# Mutations in a minibinder against a Chloroflexota thioredoxin family protein

The target was a thioredoxin family protein from a Chloroflexota bacterium.

Target sequence: MASVPLKVTLLTLHDCHLCDQARGVIGRLGRERPVVVEETAWDSAEGQLLVQRDGIPFAPAVYIDGSFFAYGRISEGALRRRLGKRDGARRWLPWHRLP

Starting binder sequence: MRWRRVRLKGYRFAGGRQREVTSELRVALLSDDEVLVEVDGRPVRVRIHRVPHRGRERYTLNLQIDDGWEGFIFRSLRELLEQ

Backbone model:
């Protein structure tokens, strides 16, 4: 069923245990709903702009629909709660009342 | 403006890897979002960020070092005012 995909930006390093954990969390969500994942290297120009802008202290970092969500050890529960709020807001808009 | 010696926990990124560190820093808090940090005897102006963590906030600052950077995480600005 086609719906508006969840856009995830995942800011990562090589050889990064917590980054693998974050990929696991995002991967499990992708089996339940449409997700578009963009991985950005921590040490790339683009990655460092985000690190500096948002004050991210260590990898990984996760952005949901362009908004900074969390860093480090990513909580699947916290992410699912954020997604519940996202989906709820879309349902209250008149053009999003359809099943 | 008062300089303080503080110990902060964080992570050091160098050589493509990150590891946990605790560093003693000389700092002078300028405002809610700026601090001077002494690096090699010189003050460096560093921005303080507030980042979300499970419905609470943490404060962070990132310090450029010769071969990478260090990112520090702390619970309140009072940690920059303790000796």
């Amino acid at each position: 069923m086609a719906s508006v995909p969840l856009k995830v930006t995942l800011l990562t390093l090589h050889d990064c245990h917590l980054c693998d954990q974050a990929r696991g969390v995002i991967g499990r969500l992708g089996r339940e709903r449409p997700v578009v994942v963009e991985e950005t290297a921590w040490d790339s120009a683009e990655g460092q702009l985000l690190v500096q802008r948002d004050g991210i202290p260590f990898a990984p970092a996760v952005y949901i629909d362009g908004s900074f969500f969390a860093y480090g050890r990513i909580s699947e529960g916290a992410l699912r709660r954020r997604l519940g709020k996202r989906d709820g807001a879309r349902r209250w808009l008149p053009w999003h009342r359809l099943p | 403006m008062r300089w303080r010696r503080v110990r902060l926990k964080g992570y050091r990124f160098a050589g493509g890897r990150q590891r946990e560190v605790t560093s003693e820093l000389r700092v002078a808090l300028l405002s809610d979002d700026e601090v001077l940090v002494e690096v090699d005897g010189r003050p460096v102006r560093v921005r303080i960020h507030r980042v979300p963590h499970r419905g609470r906030e943490r404060y962070t600052l990132n310090l450029q070092i010769d071969d990478g950077w260090e990112g520090f995480i702390f619970r309140s600005l009072r940690e920059l005012l303790e000796q």

All structures and binding effects described here were predicted by computation, and none was measured.

(1) The first trial introduced N62H into strand 6 of the binder, where the asparagine hydrogen-bonded to the backbone of target I56. The variant ranked higher than the starting design and became the incumbent. H62 kept that bond, added one to target Q52 and packed against target V51, Q52 and G55. Binder H49 also gained a hydrogen bond to the target Q52 backbone, and binder H53 met target Y71. The imidazole probably helped by covering more of the target while still offering polar atoms to its backbone.

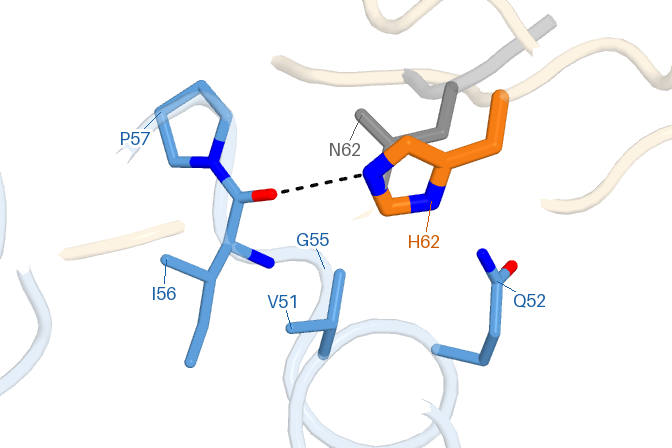
N62H beside target V51, Q52, G55 and I56, with the old side chain in gray, the new one in orange and target residues in blue. The close-ups each come from a single predicted structure, whose polar contacts are dashed; the text goes by what most predictions agree on, which may be fewer bonds.

(2) F13D replaced a phenylalanine in binder strand 1 that lay against target L13, W42 and F58. This design was far inferior by the score and was discarded. It could not be placed reliably on the target. A short, charged side chain was presumably a poor match for this hydrophobic patch, where it would have to shed water without compensation.

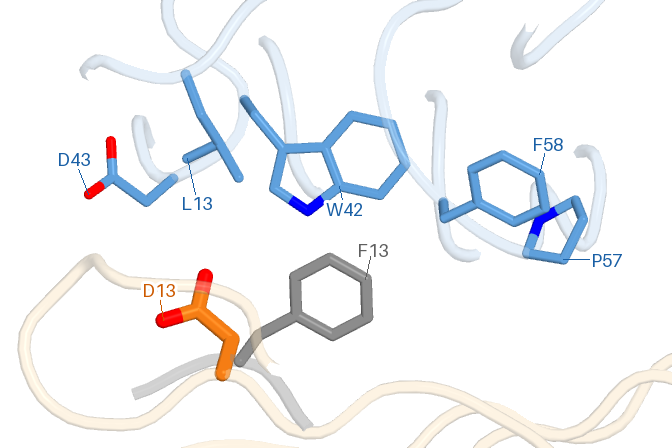
F13D, overlaid on the earlier design's pose, with target L13, W42 and F58.

(3) In strand 7, I73L altered a binder residue in contact with target P57 and F58. The ranking was essentially unchanged, and I73 was retained. Leucine still touched target P57 but no longer F58, which suggested that the latter contact contributed little from this position.

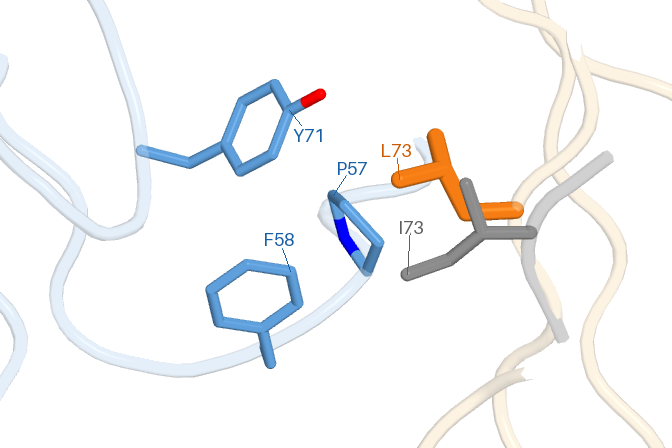
I73L with target P57, F58 and Y71.

(4) Y11F removed the hydroxyl from a tyrosine in binder strand 1 that rested on target F58. The result was expected to be a stronger binder, and the mutation was carried forward. F11 touched the same residue, so the contacts alone did not explain the gain. A wholly nonpolar side chain may have been easier to bury beside the target's phenyl ring.

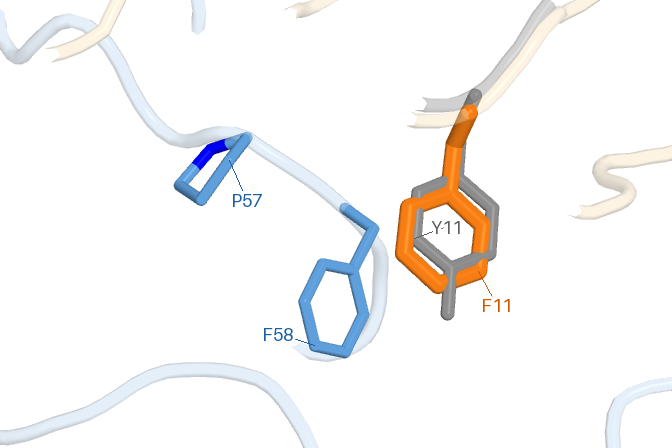
Y11F next to target P57 and F58.

(5) F13Y added a hydroxyl to the binder ring that contacted target L13, W42 and F58. The variant was comparable by the score, leaving the incumbent in place. Y13 kept target L13 and W42 but lost F58, which binder Q18 picked up. The patch appeared to accept either aromatic side chain.

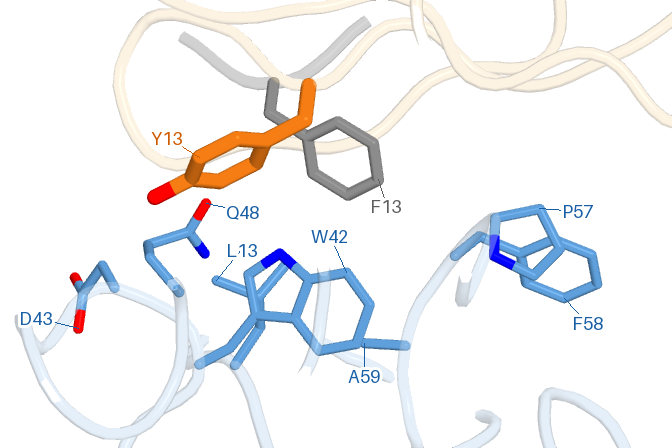
F13Y among target L13, W42, F58 and their neighbors.

(6) R54Y and R58V were made together. Binder R54, in a loop, only grazed target S75, and binder R58, in strand 6, had marginal contact with target Y71. The double mutant ranked higher and replaced the incumbent. Y54 packed against target F69, A70, S75 and A78 and hydrogen-bonded to the backbone of target R73 and S75, while V58 settled against target Y71. Close packing by a ring and a compact hydrophobic group plausibly offered more than the flexible arginines had, although the two contributions could not be separated.

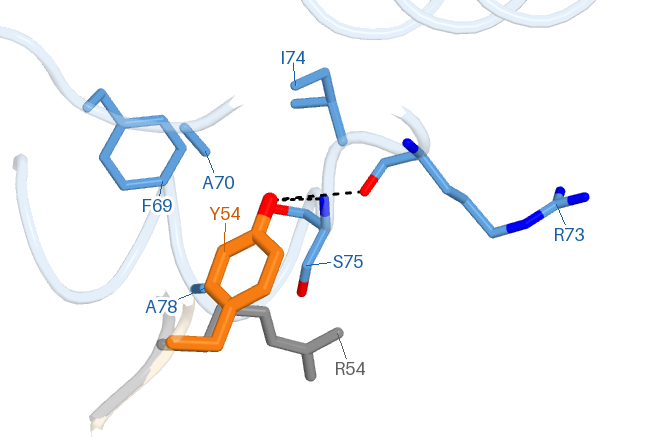
R54Y with target F69, A70, R73, S75 and A78.

(7) H49E changed a histidine in binder strand 5 that hydrogen-bonded to the backbone of target Q52 and lay against target D54 and G55. Expected to be a much weaker binder, the variant was dropped. No dependable model of its complex emerged. Glutamate may have been repelled by target D54, and its carboxylate could not have donated a hydrogen bond to a backbone carbonyl.

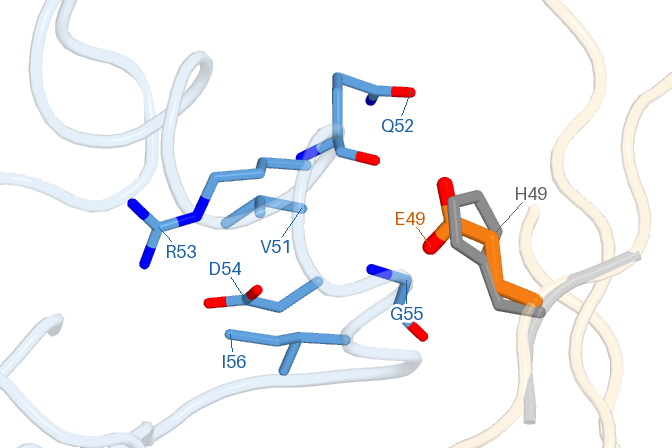
H49E, superimposed on the earlier design's pose, near target Q52, D54 and G55.

(8) F11K and V58Q were combined at binder positions that packed against target F58 and Y71, respectively. The pair ranked lower, and neither mutation was kept. K11 still touched target F58, Q58 exchanged packing for a hydrogen bond to target Y71, and binder I73 gained contact with that tyrosine. Polar side chains were probably more costly to bury against these aromatic rings, but either mutation could have caused the decline.

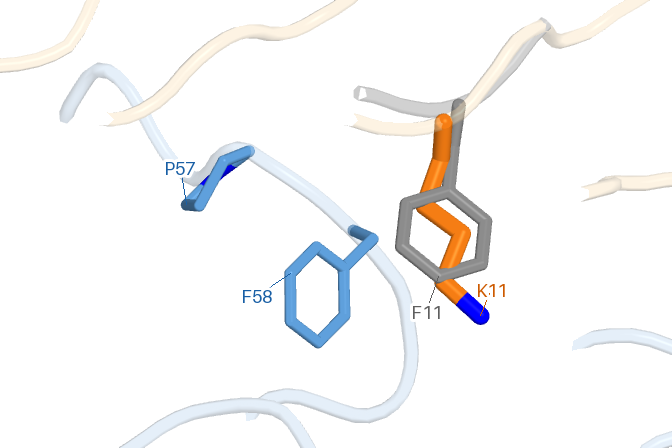
F11K beside target P57 and F58.

(9) H62S shortened the binder side chain that packed against target V51, Q52 and G55 and hydrogen-bonded to Q52 and the I56 backbone. By the score, the variant was far inferior, so H62 stayed. Serine made no persistent contact with the target, and binder W69 lost its contact with target Q48. Although able to form hydrogen bonds, serine was probably too short to reach the backbone that both asparagine and histidine had engaged.

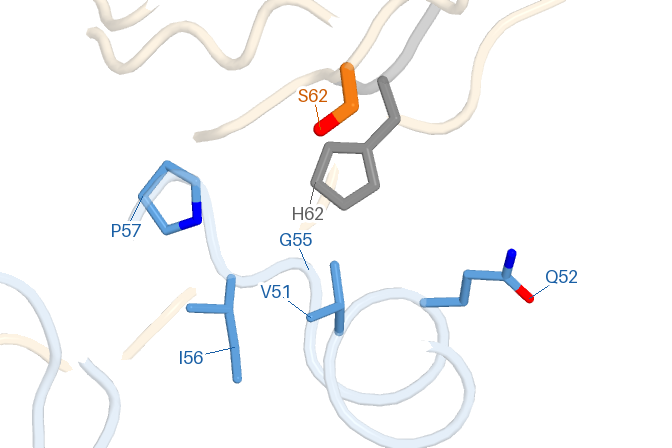
H62S with target V51, Q52, G55 and I56.

(10) Q18N removed a methylene group from a glutamine in binder strand 2 that touched target L13 and A59 and hydrogen-bonded to the A59 backbone. The design ranked far lower and was set aside. N18 merely brushed the surrounding target residues, and the hydrogen bond was gone. Binder F13, Y54 and V58 lost contact with target F58, F69 and Y71, respectively, although F13 gained target D43 and binder H49 bonded to the target R53 backbone. The amide apparently needed the full length of glutamine to reach its partner.

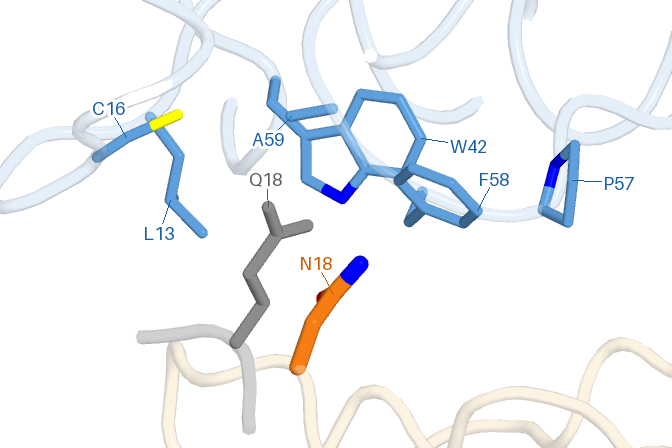
Q18N near target L13, W42, F58 and A59.

(11) G71H added a side chain in binder strand 7, where glycine had scarcely reached target P57. This variant was superior by the score and became the incumbent. H71 packed against target P57 and hydrogen-bonded to the backbone of target I56 and P57. These interactions with the target loop seemed to outweigh the loss of contacts between binder W69 and target W42, Q48 and V51.

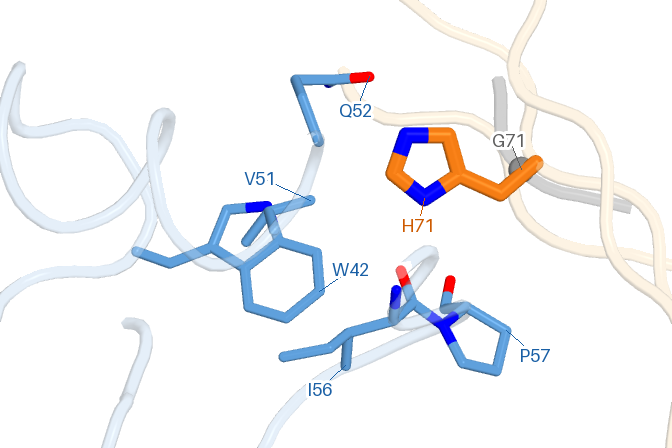
G71H with target I56 and P57, alongside W42, V51 and Q52.

(12) F11M exchanged the binder ring lying on target F58 for a flexible thioether. Predicted binding was about the same, and F11 remained. Methionine preserved the contact, suggesting that nonpolar surface mattered more here than aromaticity.

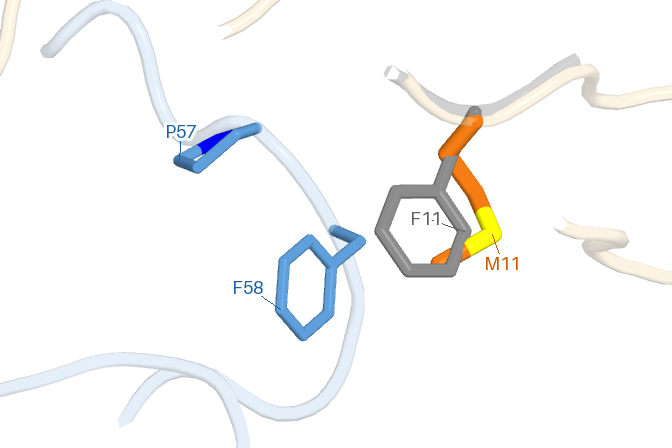
F11M alongside target P57 and F58.

(13) R47K affected an arginine in binder strand 4 that made only glancing contact with target R53. The variant ranked about level with the incumbent and was not adopted. Lysine had no stable contact with the target, consistent with a peripheral position where a charge-preserving exchange mattered little.

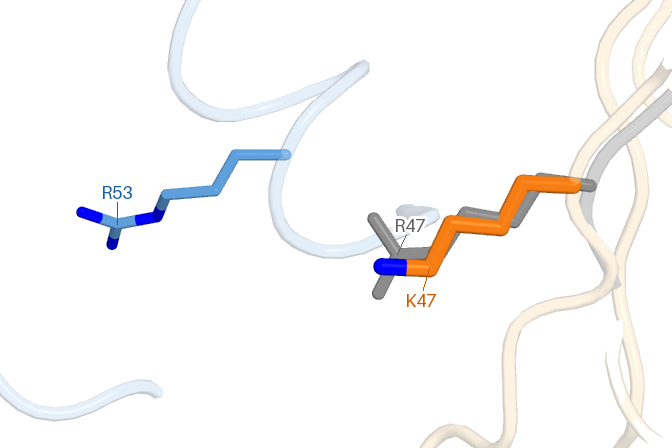
R47K and target R53.

(14) Q18W was paired with H53I. Binder Q18 had contacted target L13 and A59 and bonded to the A59 backbone, while binder H53, in strand 5, had rested against target Y71. The combination was expected to be a far weaker binder and was rejected. W18 packed against target L13, W42, P57 and F58 without the backbone bond, and I53 touched target A70 and Y71. Binder F13 traded target F58 for D43, binder P52 lost target F68, and binder H62 lost target V51. The bulky indole may have disturbed the fit, but this trial did not distinguish its effect from that of H53I.

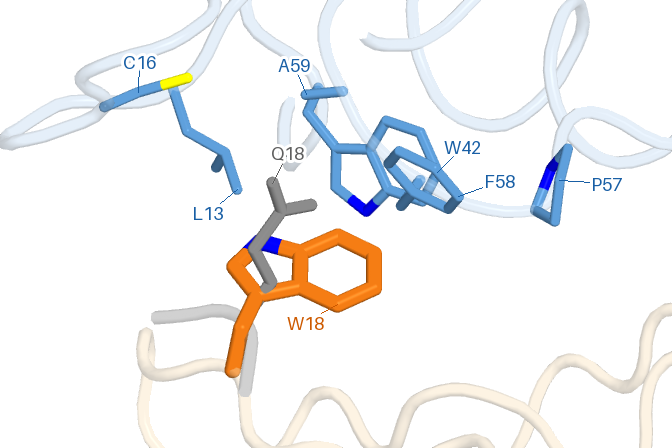
Q18W with target L13, W42, P57, F58 and A59.

(15) H71N replaced the binder histidine that packed against target P57 and bonded to the backbone of target I56 and P57. The two designs were similar by the score, and H71 was kept. Asparagine retained the packing and the hydrogen bond at target P57, so the bond to I56 appeared dispensable.

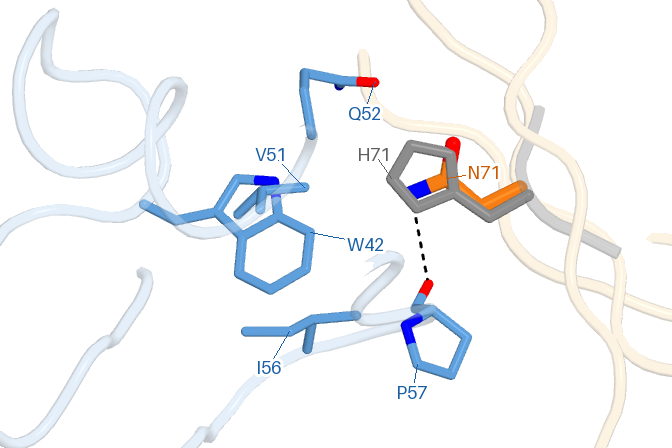
H71N near target I56 and P57.

(16) H53Y and H71L changed two binder histidines, the first lying against target Y71 and the second touching target P57 and bonding to the I56 and P57 backbone. The double mutant ranked much lower, and the incumbent stood. Its position on the target was too uncertain to assign contacts. Unlike histidine or asparagine, leucine at position 71 could offer no side-chain hydrogen bond, a possible cause of the decline. A poor fit of the larger tyrosine at position 53 could not be excluded.

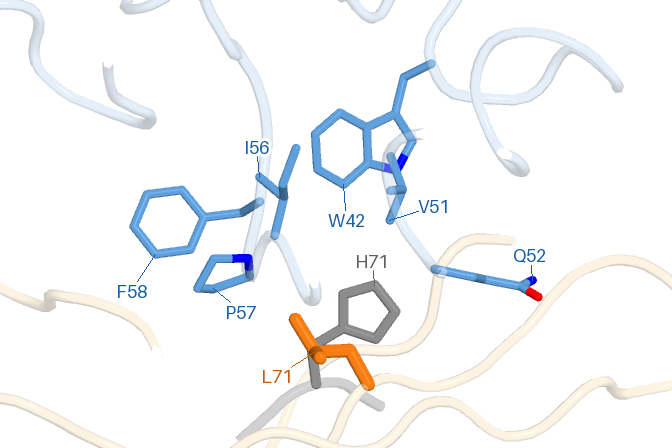
H71L with target W42, I56, P57 and F58.

(17) Q18W was tested alone, replacing the binder glutamine that packed against target L13 and A59 and bonded to the A59 backbone. It was far inferior by the score and was not retained. W18 contacted target L13, W42 and F58 but lacked the bond. Binder F13 again exchanged target F58 for D43, and binder H62 lost both its packing against target V51 and its hydrogen bond to target Q52. Q18W was thus sufficient for a large decline without H53I. Together with Q18N, this implied a site that depended on a precisely placed hydrogen bond, for which added bulk was no substitute.

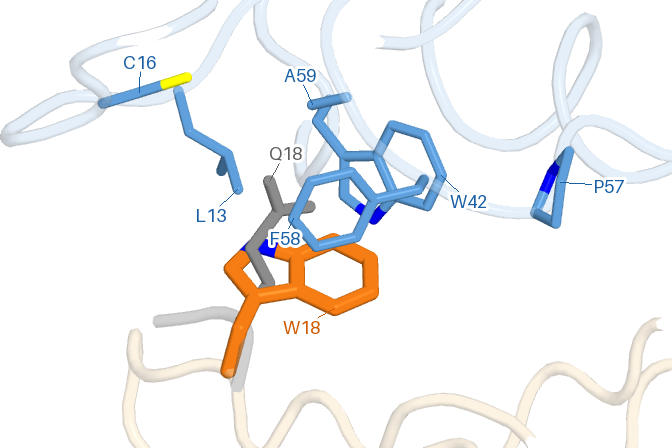
Q18W amid target L13, W42, F58 and A59.

(18) F13A and V51K were introduced together. Binder F13 had covered target L13, W42 and F58, and binder V51, in strand 5, had packed against target G55, F68 and Y71. The variant was expected to be a much weaker binder, and neither mutation was carried forward. A13 only skimmed target L13 and W42, whereas K51 kept target F68 and Y71 and bonded to the target D54 backbone. The backbone of binder G16 gained hydrogen bonds to target D43 and the target H14 backbone, but binder H49, P52 and Y54 lost their packing against target D54, F68 and F69, respectively. Removing the ring at position 13 was a plausible cause, in line with F13D, though the lysine may also have contributed.

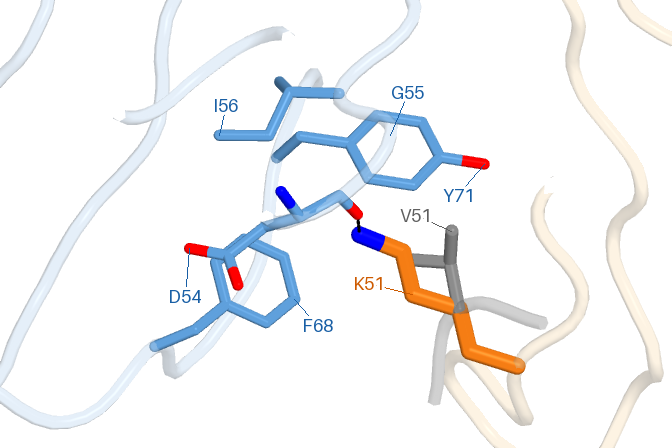
V51K in the binder, with target D54, G55, F68 and Y71.

The best design overall was the incumbent established in trial 11, carrying Y11F, R54Y, R58V, N62H and G71H. It ranked far higher than the starting design, and its interface was predicted with confidence.

Final binder sequence: MRWRRVRLKGFRFAGGRQREVTSELRVALLSDDEVLVEVDGRPVRVRIHRVPHYGREVYTLHLQIDDGWEHFIFRSLRELLEQ

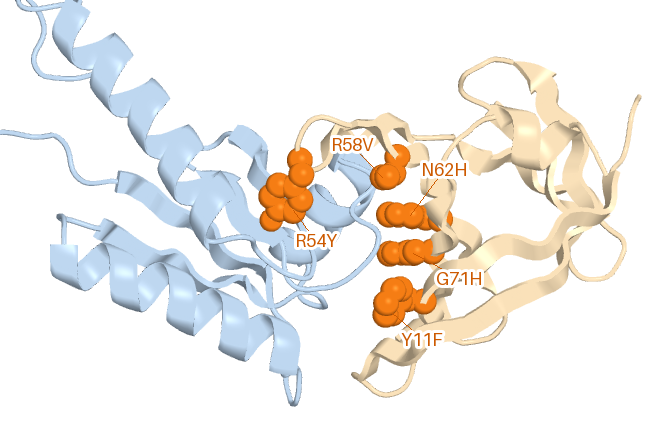
The whole final complex, with the target in pale blue, the binder in pale orange and side chains differing from the start as orange spheres.

Against the hydrophobic patch of target L13, W42 and F58, the predictions favored an aromatic residue at binder position 13 and a nonpolar one, phenylalanine or methionine, at 11. Isoleucine or leucine served at binder position 73, beside target P57. Around target F68 to A78, the favored arrangement was binder Y54 together with V58, alongside packing by binder V51, P52 and H53.

The predictions also favored polar side chains able to reach the target backbone from Q52 to A59. In the binder, these were glutamine at 18, histidine at 49 and 62, and histidine or asparagine at 71, accompanied by an untested bond from T60 to target G55. They argued against acidic residues at binder positions 13 and 49, a shorter or much bulkier residue at 18, and serine at 62. The pairs F11K with V58Q, H53Y with H71L, and F13A with V51K were also disfavored, although their members were not tested separately.